Researcher: The target is a deoxyribodipyrimidine photo-lyase-related protein from Enterobacter, possibly one domain of it: MTELRLILGDQLNPHHSWFDACNPNVIYVMLELRAETAYVLHHAQKVIAIFAAMRAFASALKEKGHRVRYVRLSDGSNRGALEDNLNALVAHYGADRVIWQEPDEWRLDTQLQAWANAASVETACVSSEHFFTHP

The starting binder is a nanobody, numbered sequentially rather than by an antibody scheme: QVQLQESGGGLVQAGGSLRLSCAASGSISNIYHMTWYRQAPGKQREWVATMKRDGRISYASSVEGRFTLSRDNAKNTVYLQMNSLKPEDTAVYYCNLEDLYDDYWGQGTQVTVSS

A model of the two together, with the target as the first chain:
Amino acid sequence: MTELRLILGDQLNPHHSWFDACNPNVIYVMLELRAETAYVLHHAQKVIAIFAAMRAFASALKEKGHRVRYVRLSDGSNRGALEDNLNALVAHYGADRVIWQEPDEWRLDTQLQAWANAASVETACVSSEHFFTHP
Amino acid sequence: QVQLQESGGGLVQAGGSLRLSCAASGSISNIYHMTWYRQAPGKQREWVATMKRDGRISYASSVEGRFTLSRDNAKNTVYLQMNSLKPEDTAVYYCNLEDLYDDYWGQGTQVTVSS
Repeated sequence: MTELRLILGDQLNPHHSWFDACNPNVIYVMLELRAETAYVLHHAQKVIAIFAAMRAFASALKEKGHRVRYVRLSDGSNRGALEDNLNALVAHYGADRVIWQEPDEWRLDTQLQAWANAASVETACVSSEHFFTHP
Repeated sequence: QVQLQESGGGLVQAGGSLRLSCAASGSISNIYHMTWYRQAPGKQREWVATMKRDGRISYASSVEGRFTLSRDNAKNTVYLQMNSLKPEDTAVYYCNLEDLYDDYWGQGTQVTVSS
């Protein structure tokens, strides 16, 4: 069984329960998308900082032994849209299941739910654990 | 940049053995994950086994105890020793190597297990 787990740019929490143990059946997916660069509310500096943080997080997960598929904005394999990238990765890995953490943003939540309704694989949404803040 | 070539597939009777090889065109010492997948006709691709950069190995429950994953860094080659083969092991076997940003796939090698 192969499971893809999508990590969004505002979900870079190394203490999330997902990362407690390595699982060879799980591939974490991180995508740099053009929609992040096109939003009126985003500055270039903010977008660059978000992508830099995502890349550092992916590297840290890989150093701990987690499997991570990171798709950079400039990669030829980047299909541009969230849905197109997810569909391509599901086919590429033969994934049985795709999971994401609850998005903070309504539009992204709507987008993922719509994708899930059309998906040929099992999907699930789990807690982002943003409120589990015990130092 | 890394190209992979699988070999060692073929036709074998149930209970037999095969050793698959995945030869890389460059060094594999910096590869984070070395994985074998298999795909039978009309089925989704199935994970078989993964070796991490530090040498830790995990197997699918369907093959554990029968298959052994290993590597030879000097030859830039990953091996899958398959013992006690069953007809349900019939598939095209794919090698996958993952570095920091890229993953590399071979074109596959056919394994056919007759009863």

Where does it sit?

Modeller: Every structure and binding change here is a computer prediction, not a measurement. The nanobody's CDR1 and CDR2 meet the target around Lys62, Glu63 and Gly65, where a helix ends. CDR3 runs along target Arg67, Arg69, Tyr70 and Arg72, a largely basic stretch, and reaches His92 and Tyr93. Framework residues also touch the target at Pro24, Asn25, Arg67, His92 and Tyr93.

Researcher: What does Y101Q in CDR3 do?

Modeller: It gives a poorer predicted binder. Binder Tyr101 lies against target Tyr70 and Arg72, with a backbone hydrogen bond to Arg69. The mutant cannot be placed reliably, but losing the ring plausibly costs that packing.

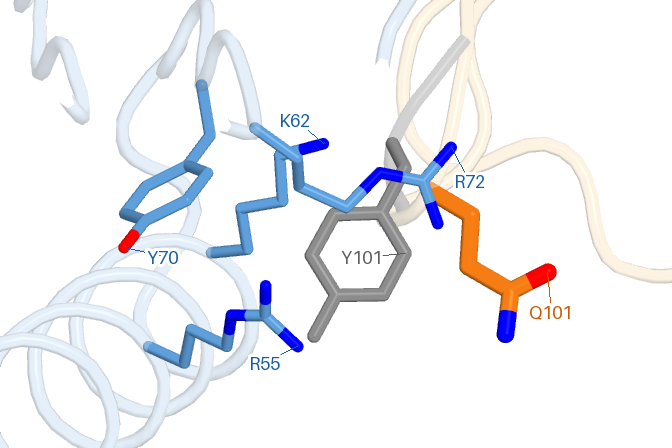
Y101Q is overlaid on the parent pose near target Tyr70 and Arg72, with the old side chain gray, the new orange and target residues blue. In every panel, a dashed line is a polar contact in that particular model; the text counts only contacts that most of the models share.

Researcher: And Y101N?

Modeller: This too is a poorer predicted binder than the parent sequence. Its pose is uncertain, though a shorter amide seems no better suited to covering target Tyr70 and Arg72.

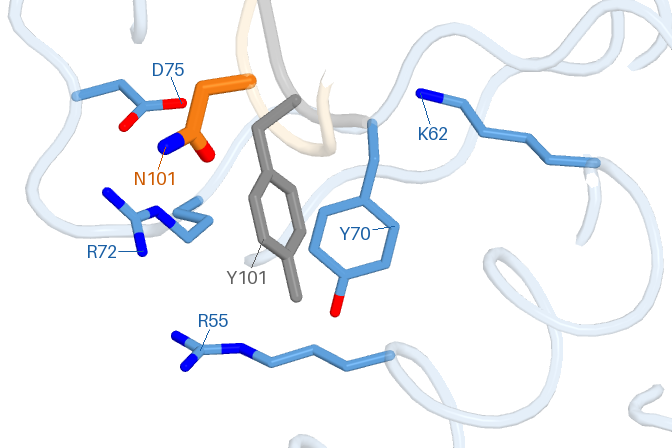
Y101N is shown with target Arg55, Tyr70 and Arg72.

Researcher: What about E98D with D103Q?

Modeller: The pair makes a poorer predicted binder. Binder Glu98 forms a salt bridge with target Arg67, while Asp103 hydrogen-bonds to target His92 and Tyr93. A shorter acid might struggle to reach, but the new contacts are unresolved and neither mutation can be blamed alone.

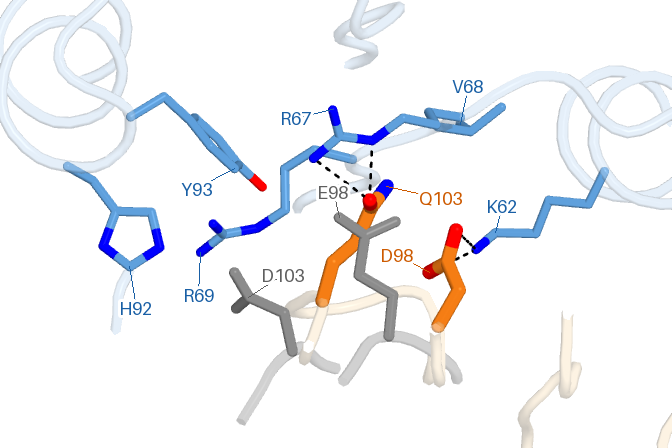
E98D and D103Q appear with target Arg67, Arg69, His92 and Tyr93.

Researcher: How does L100D fare?

Modeller: It is a poorer predicted binder. In CDR3, Leu100 rests on target Ser59 and makes a backbone hydrogen bond to Lys62. Aspartate yields no dependable pose; a short, charged side chain may cover this helix surface badly.

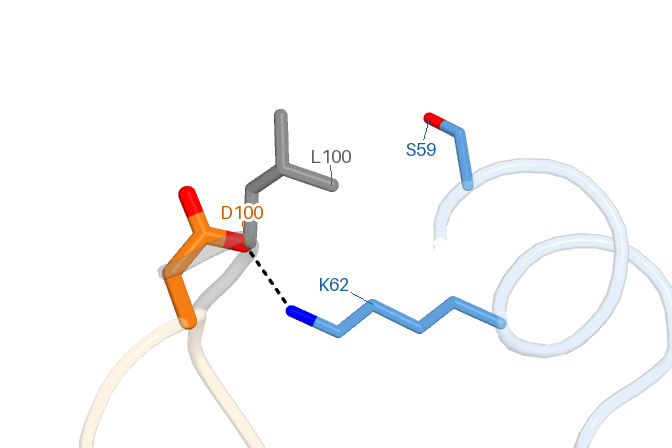
L100D is shown beside target Ser59 and Lys62.

Researcher: And D102P together with D103Y?

Modeller: A poorer predicted binder results, with uncertain geometry. Proline cannot keep binder Asp102's salt bridge to target Arg72, and tyrosine replaces the acid facing target His92 and Tyr93. Removing two negative charges beside a basic surface may be the cost.

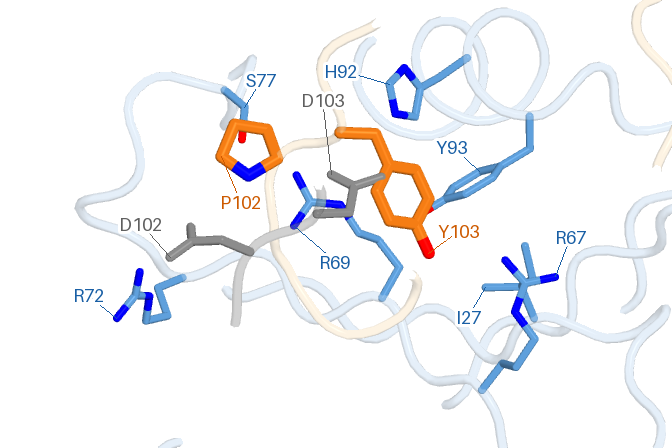
D102P and D103Y are overlaid on the parent pose near target Arg69, Arg72, His92 and Tyr93.

Researcher: What happens with L100R?

Modeller: It is a comparable predicted binder, so the parent sequence stays. Arginine trades packing on target Ser59 for a hydrogen bond to it and keeps the backbone bond to Lys62, apparently an even exchange.

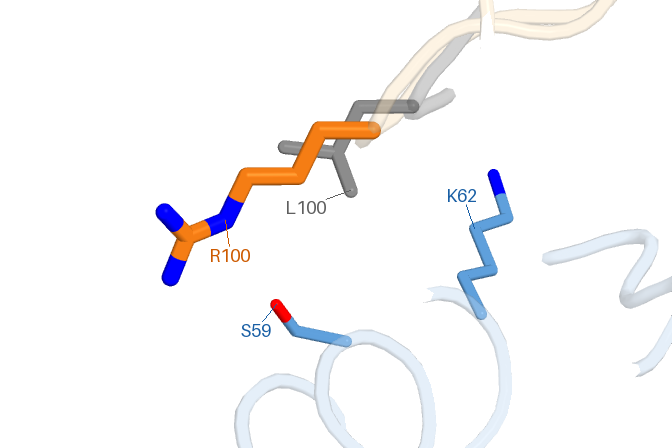
L100R appears with target Ser59 and Lys62.

Researcher: What about S58R, in CDR2?

Modeller: That mutant is a poorer predicted binder. Binder Ser58 only grazes target Pro24. A long, charged side chain might fit badly there, but without a trustworthy pose the contacts give no clear cause.

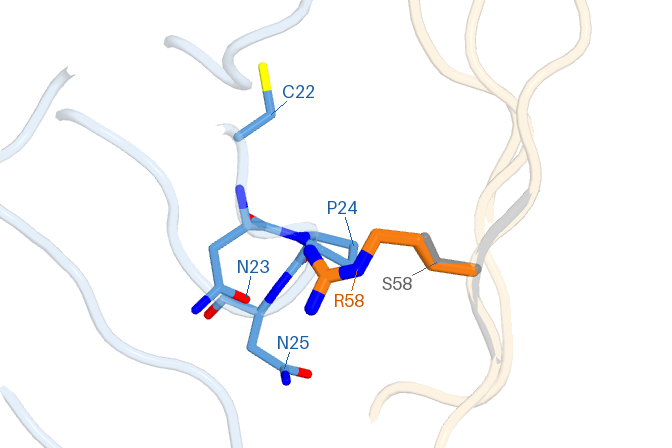
S58R is overlaid on the parent pose near target Pro24 and Asn25.

Researcher: And L100P plus D103N?

Modeller: Together they make a poorer predicted binder, whose placement is unclear. Proline could distort the binder backbone that bonds to target Lys62, while asparagine removes a charge near His92 and Tyr93. Their effects cannot be separated.

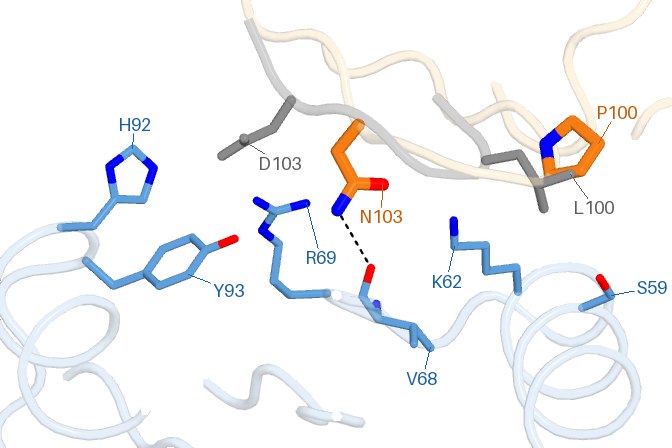
L100P and D103N are shown with target Ser59, Lys62, His92 and Tyr93.

Researcher: What does D103G do alone?

Modeller: It leaves a similar predicted binder and is not kept. Glycine has no side chain to bond with target His92 and Tyr93, so binder Asp103 may be dispensable. The pose is too uncertain to show why.

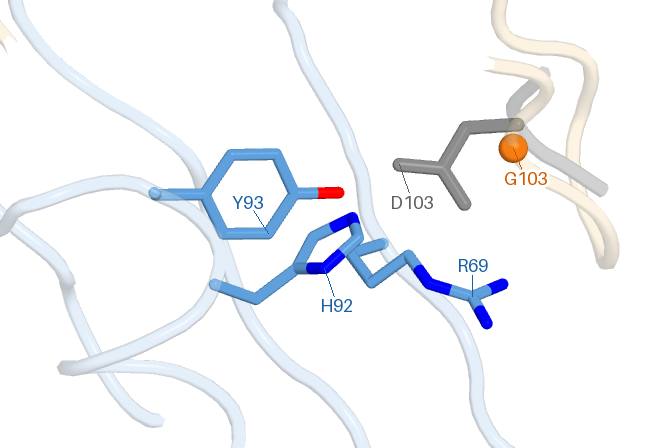
D103G appears with target Arg69, His92 and Tyr93.

Researcher: How about L100Y with D103Y?

Modeller: This is a poorer predicted binder. Two bulky rings might crowd the target around Ser59 and His92, though no reliable structure supports that or singles out either.

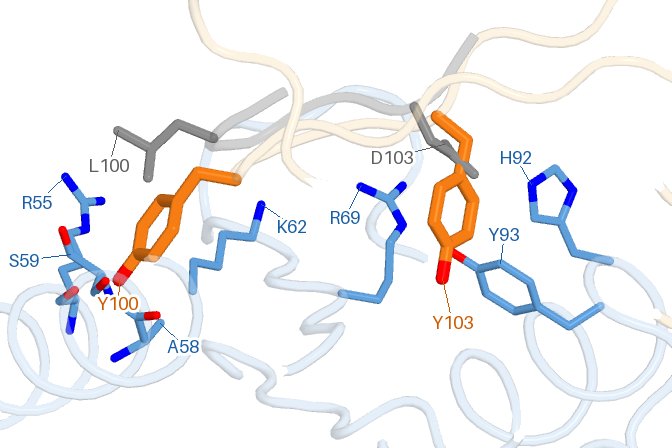
L100Y and D103Y are overlaid on the parent pose near target Ser59, Lys62, His92 and Tyr93.

Researcher: And L100G?

Modeller: Glycine here gives a poorer predicted binder, with no settled pose. It removes the side chain resting on target Ser59 and may make CDR3 too flexible.

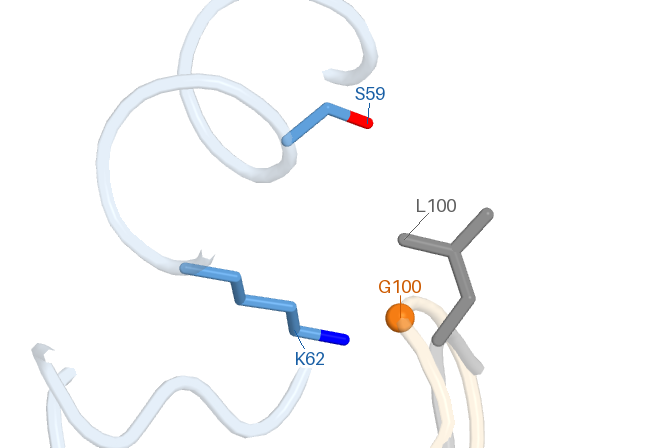
L100G is shown beside target Ser59 and Lys62.

Researcher: And L100Q?

Modeller: This mutant is a better predicted binder and becomes the parent sequence. Gln100 hydrogen-bonds to target Ser59 where leucine packed, and the backbone bond to Lys62 drops out. Binder Lys52 also gains packing on target Cys22, as does Asp103 on target His92. Arginine bonds to Ser59 without benefit, so that bond alone is an unlikely explanation; glutamine's length and neutrality may matter.

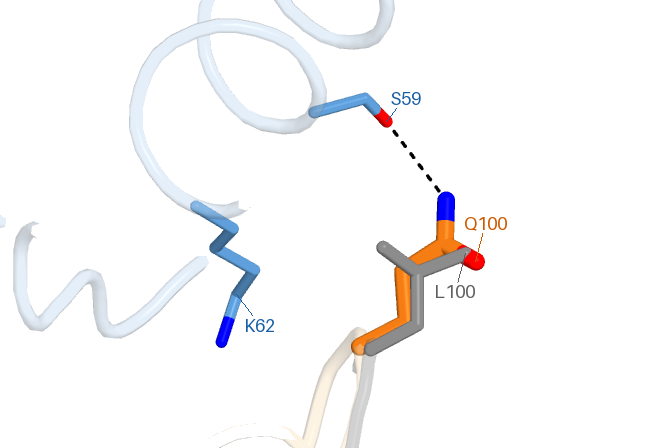
L100Q is shown beside target Ser59 and Lys62.

Researcher: What about K52R with Y101W?

Modeller: The result is a far better predicted binder, and both mutations carry forward. Trp101 keeps tyrosine's packing on target Tyr70 and Arg72, adds Arg55, and restores the backbone bond to Arg69, which the L100Q parent sequence lacks. In CDR2, Arg52 only brushes target Cys22 and Gly65, where lysine packed. A broad indole suits aromatic and arginine neighbours, which suggests a role for tryptophan, but neither mutation is tested alone.

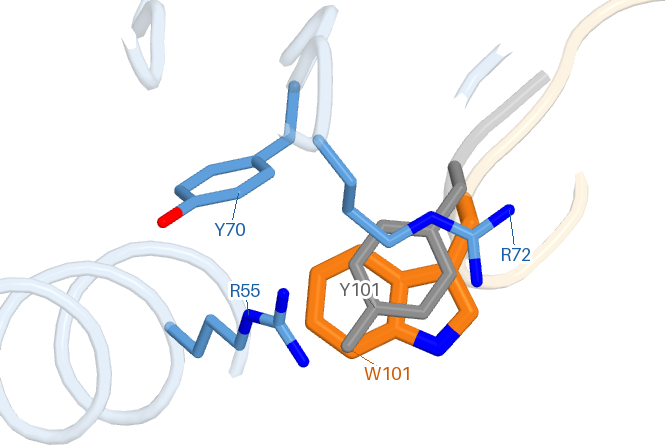
Y101W appears with target Arg55, Tyr70 and Arg72.

Researcher: What does H33T do in CDR1?

Modeller: It makes a poorer predicted binder. His33 hydrogen-bonds to the backbone of target Gly65 and lies against Arg67. Threonine retains only a glancing contact with Arg67, probably because it is too short.

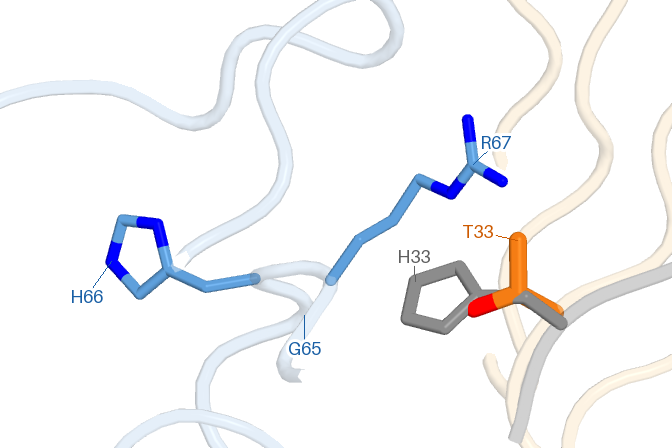
H33T is shown with target Gly65, His66 and Arg67.

Researcher: And W101E?

Modeller: That is a far poorer predicted binder. Glutamate forms a salt bridge with target Arg72 but gives up the packing on Arg55, Tyr70 and Arg72 and the backbone bond to Arg69. New contacts from binder Gln44 to target Gly94 and Asp96 do not compensate. Despite its positive charge, this patch seems to prefer a ring to an acid.

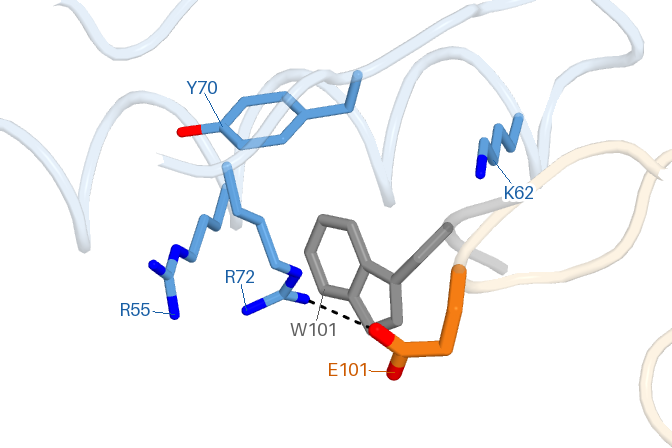
W101E appears with target Arg55, Tyr70 and Arg72.

Researcher: How does M34A fare?

Modeller: It is a better predicted binder and becomes the parent sequence. Neither residue at this CDR1 position touches the target consistently. Elsewhere, binder Glu98 gains packing on target Arg67, Asp102 a salt bridge to target Arg69, and Trp105 a hydrogen bond to the target's His92 backbone, while binder Ser58 loses its packing on Pro24. The effect is presumably indirect, perhaps through how the loops settle.

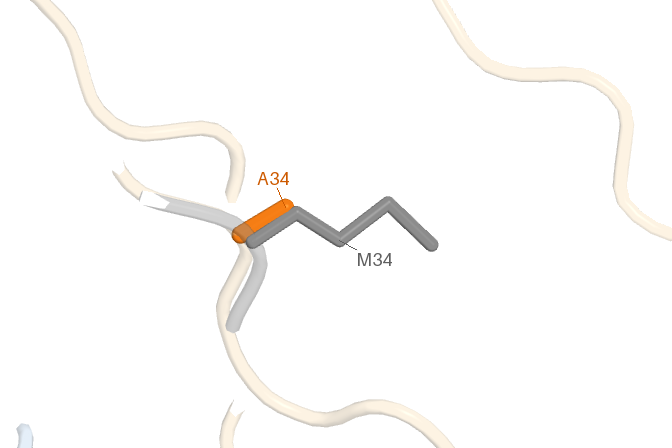
M34A is shown with no target residue near enough to draw.

Researcher: What about H33F with D103E?

Modeller: The combination is a poorer predicted binder. Phe33 packs along target Gly65, His66 and Arg67 but cannot make histidine's hydrogen bond. Glu103 keeps aspartate's polar contacts with target Arg69, His92 and Tyr93 but loses packing on Tyr93. Binder Trp101 and Asp102 also lose their bonds to Arg69, although Tyr32 and Gln44 gain contacts. Either mutation could be responsible.

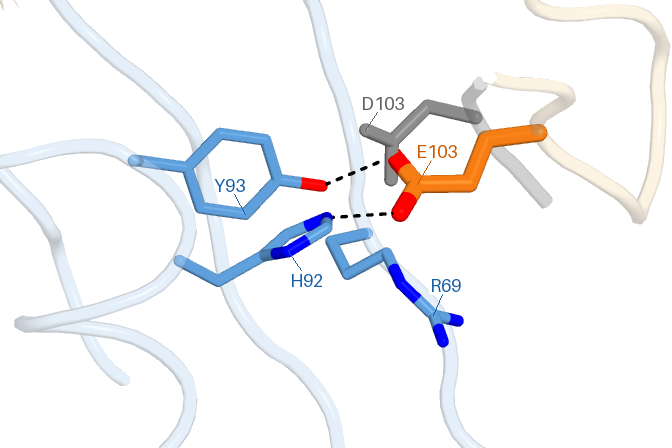
D103E appears with target Arg69, His92 and Tyr93.

Researcher: And Y32P?

Modeller: Proline there makes a far poorer predicted binder. Binder Tyr32 leans on target Lys62 and hydrogen-bonds to Glu63. The mutant's arrangement is uncertain, but proline lacks both the aromatic ring and the hydroxyl, and may bend CDR1.

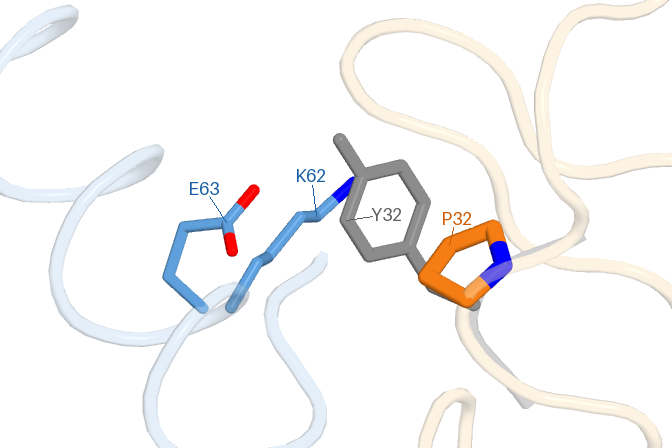
Y32P is shown beside target Lys62 and Glu63.

Researcher: Which design comes out best overall?

Modeller: The one carrying M34A, K52R, L100Q and Y101W, a far better predicted binder than the start, with a confidently modelled interface: QVQLQESGGGLVQAGGSLRLSCAASGSISNIYHATWYRQAPGKQREWVATMRRDGRISYASSVEGRFTLSRDNAKNTVYLQMNSLKPEDTAVYYCNLEDQWDDYWGQGTQVTVSS

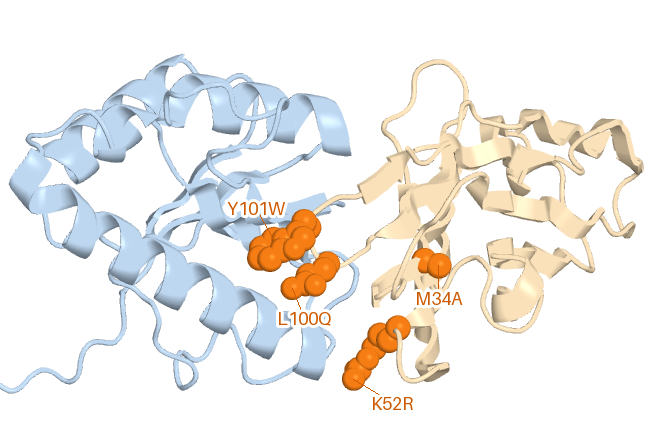
The final complex shows the target in pale blue, the binder in pale orange and the mutated side chains as orange spheres.

Researcher: What does this target want from a binder?

Modeller: The predictions favor a large aromatic at binder position 101, against target Arg55, Tyr70 and Arg72; the best design has tryptophan, introduced alongside Arg52, which ends up bonding to the backbone of target Lys64. They also favor rings that both pack and hydrogen-bond at the helix end, namely binder Tyr32 and His33. Glutamine at 100 and alanine at 34 help, though neither holds a steady contact in the final complex.

Charge pairs support the modelled interface: binder Glu98 with target Arg67, binder Asp102 and Asp103 with Arg69, and binder Arg53 with Glu63, although position 103 tolerates glycine in the starting design. Framework Tyr37, Trp47 and Trp105 add contacts but are never varied.

The predictions argue against amides or an acid at 101, aspartate or glycine at 100, threonine at 33, arginine at 58, and proline in the contacting loops, most clearly at 32.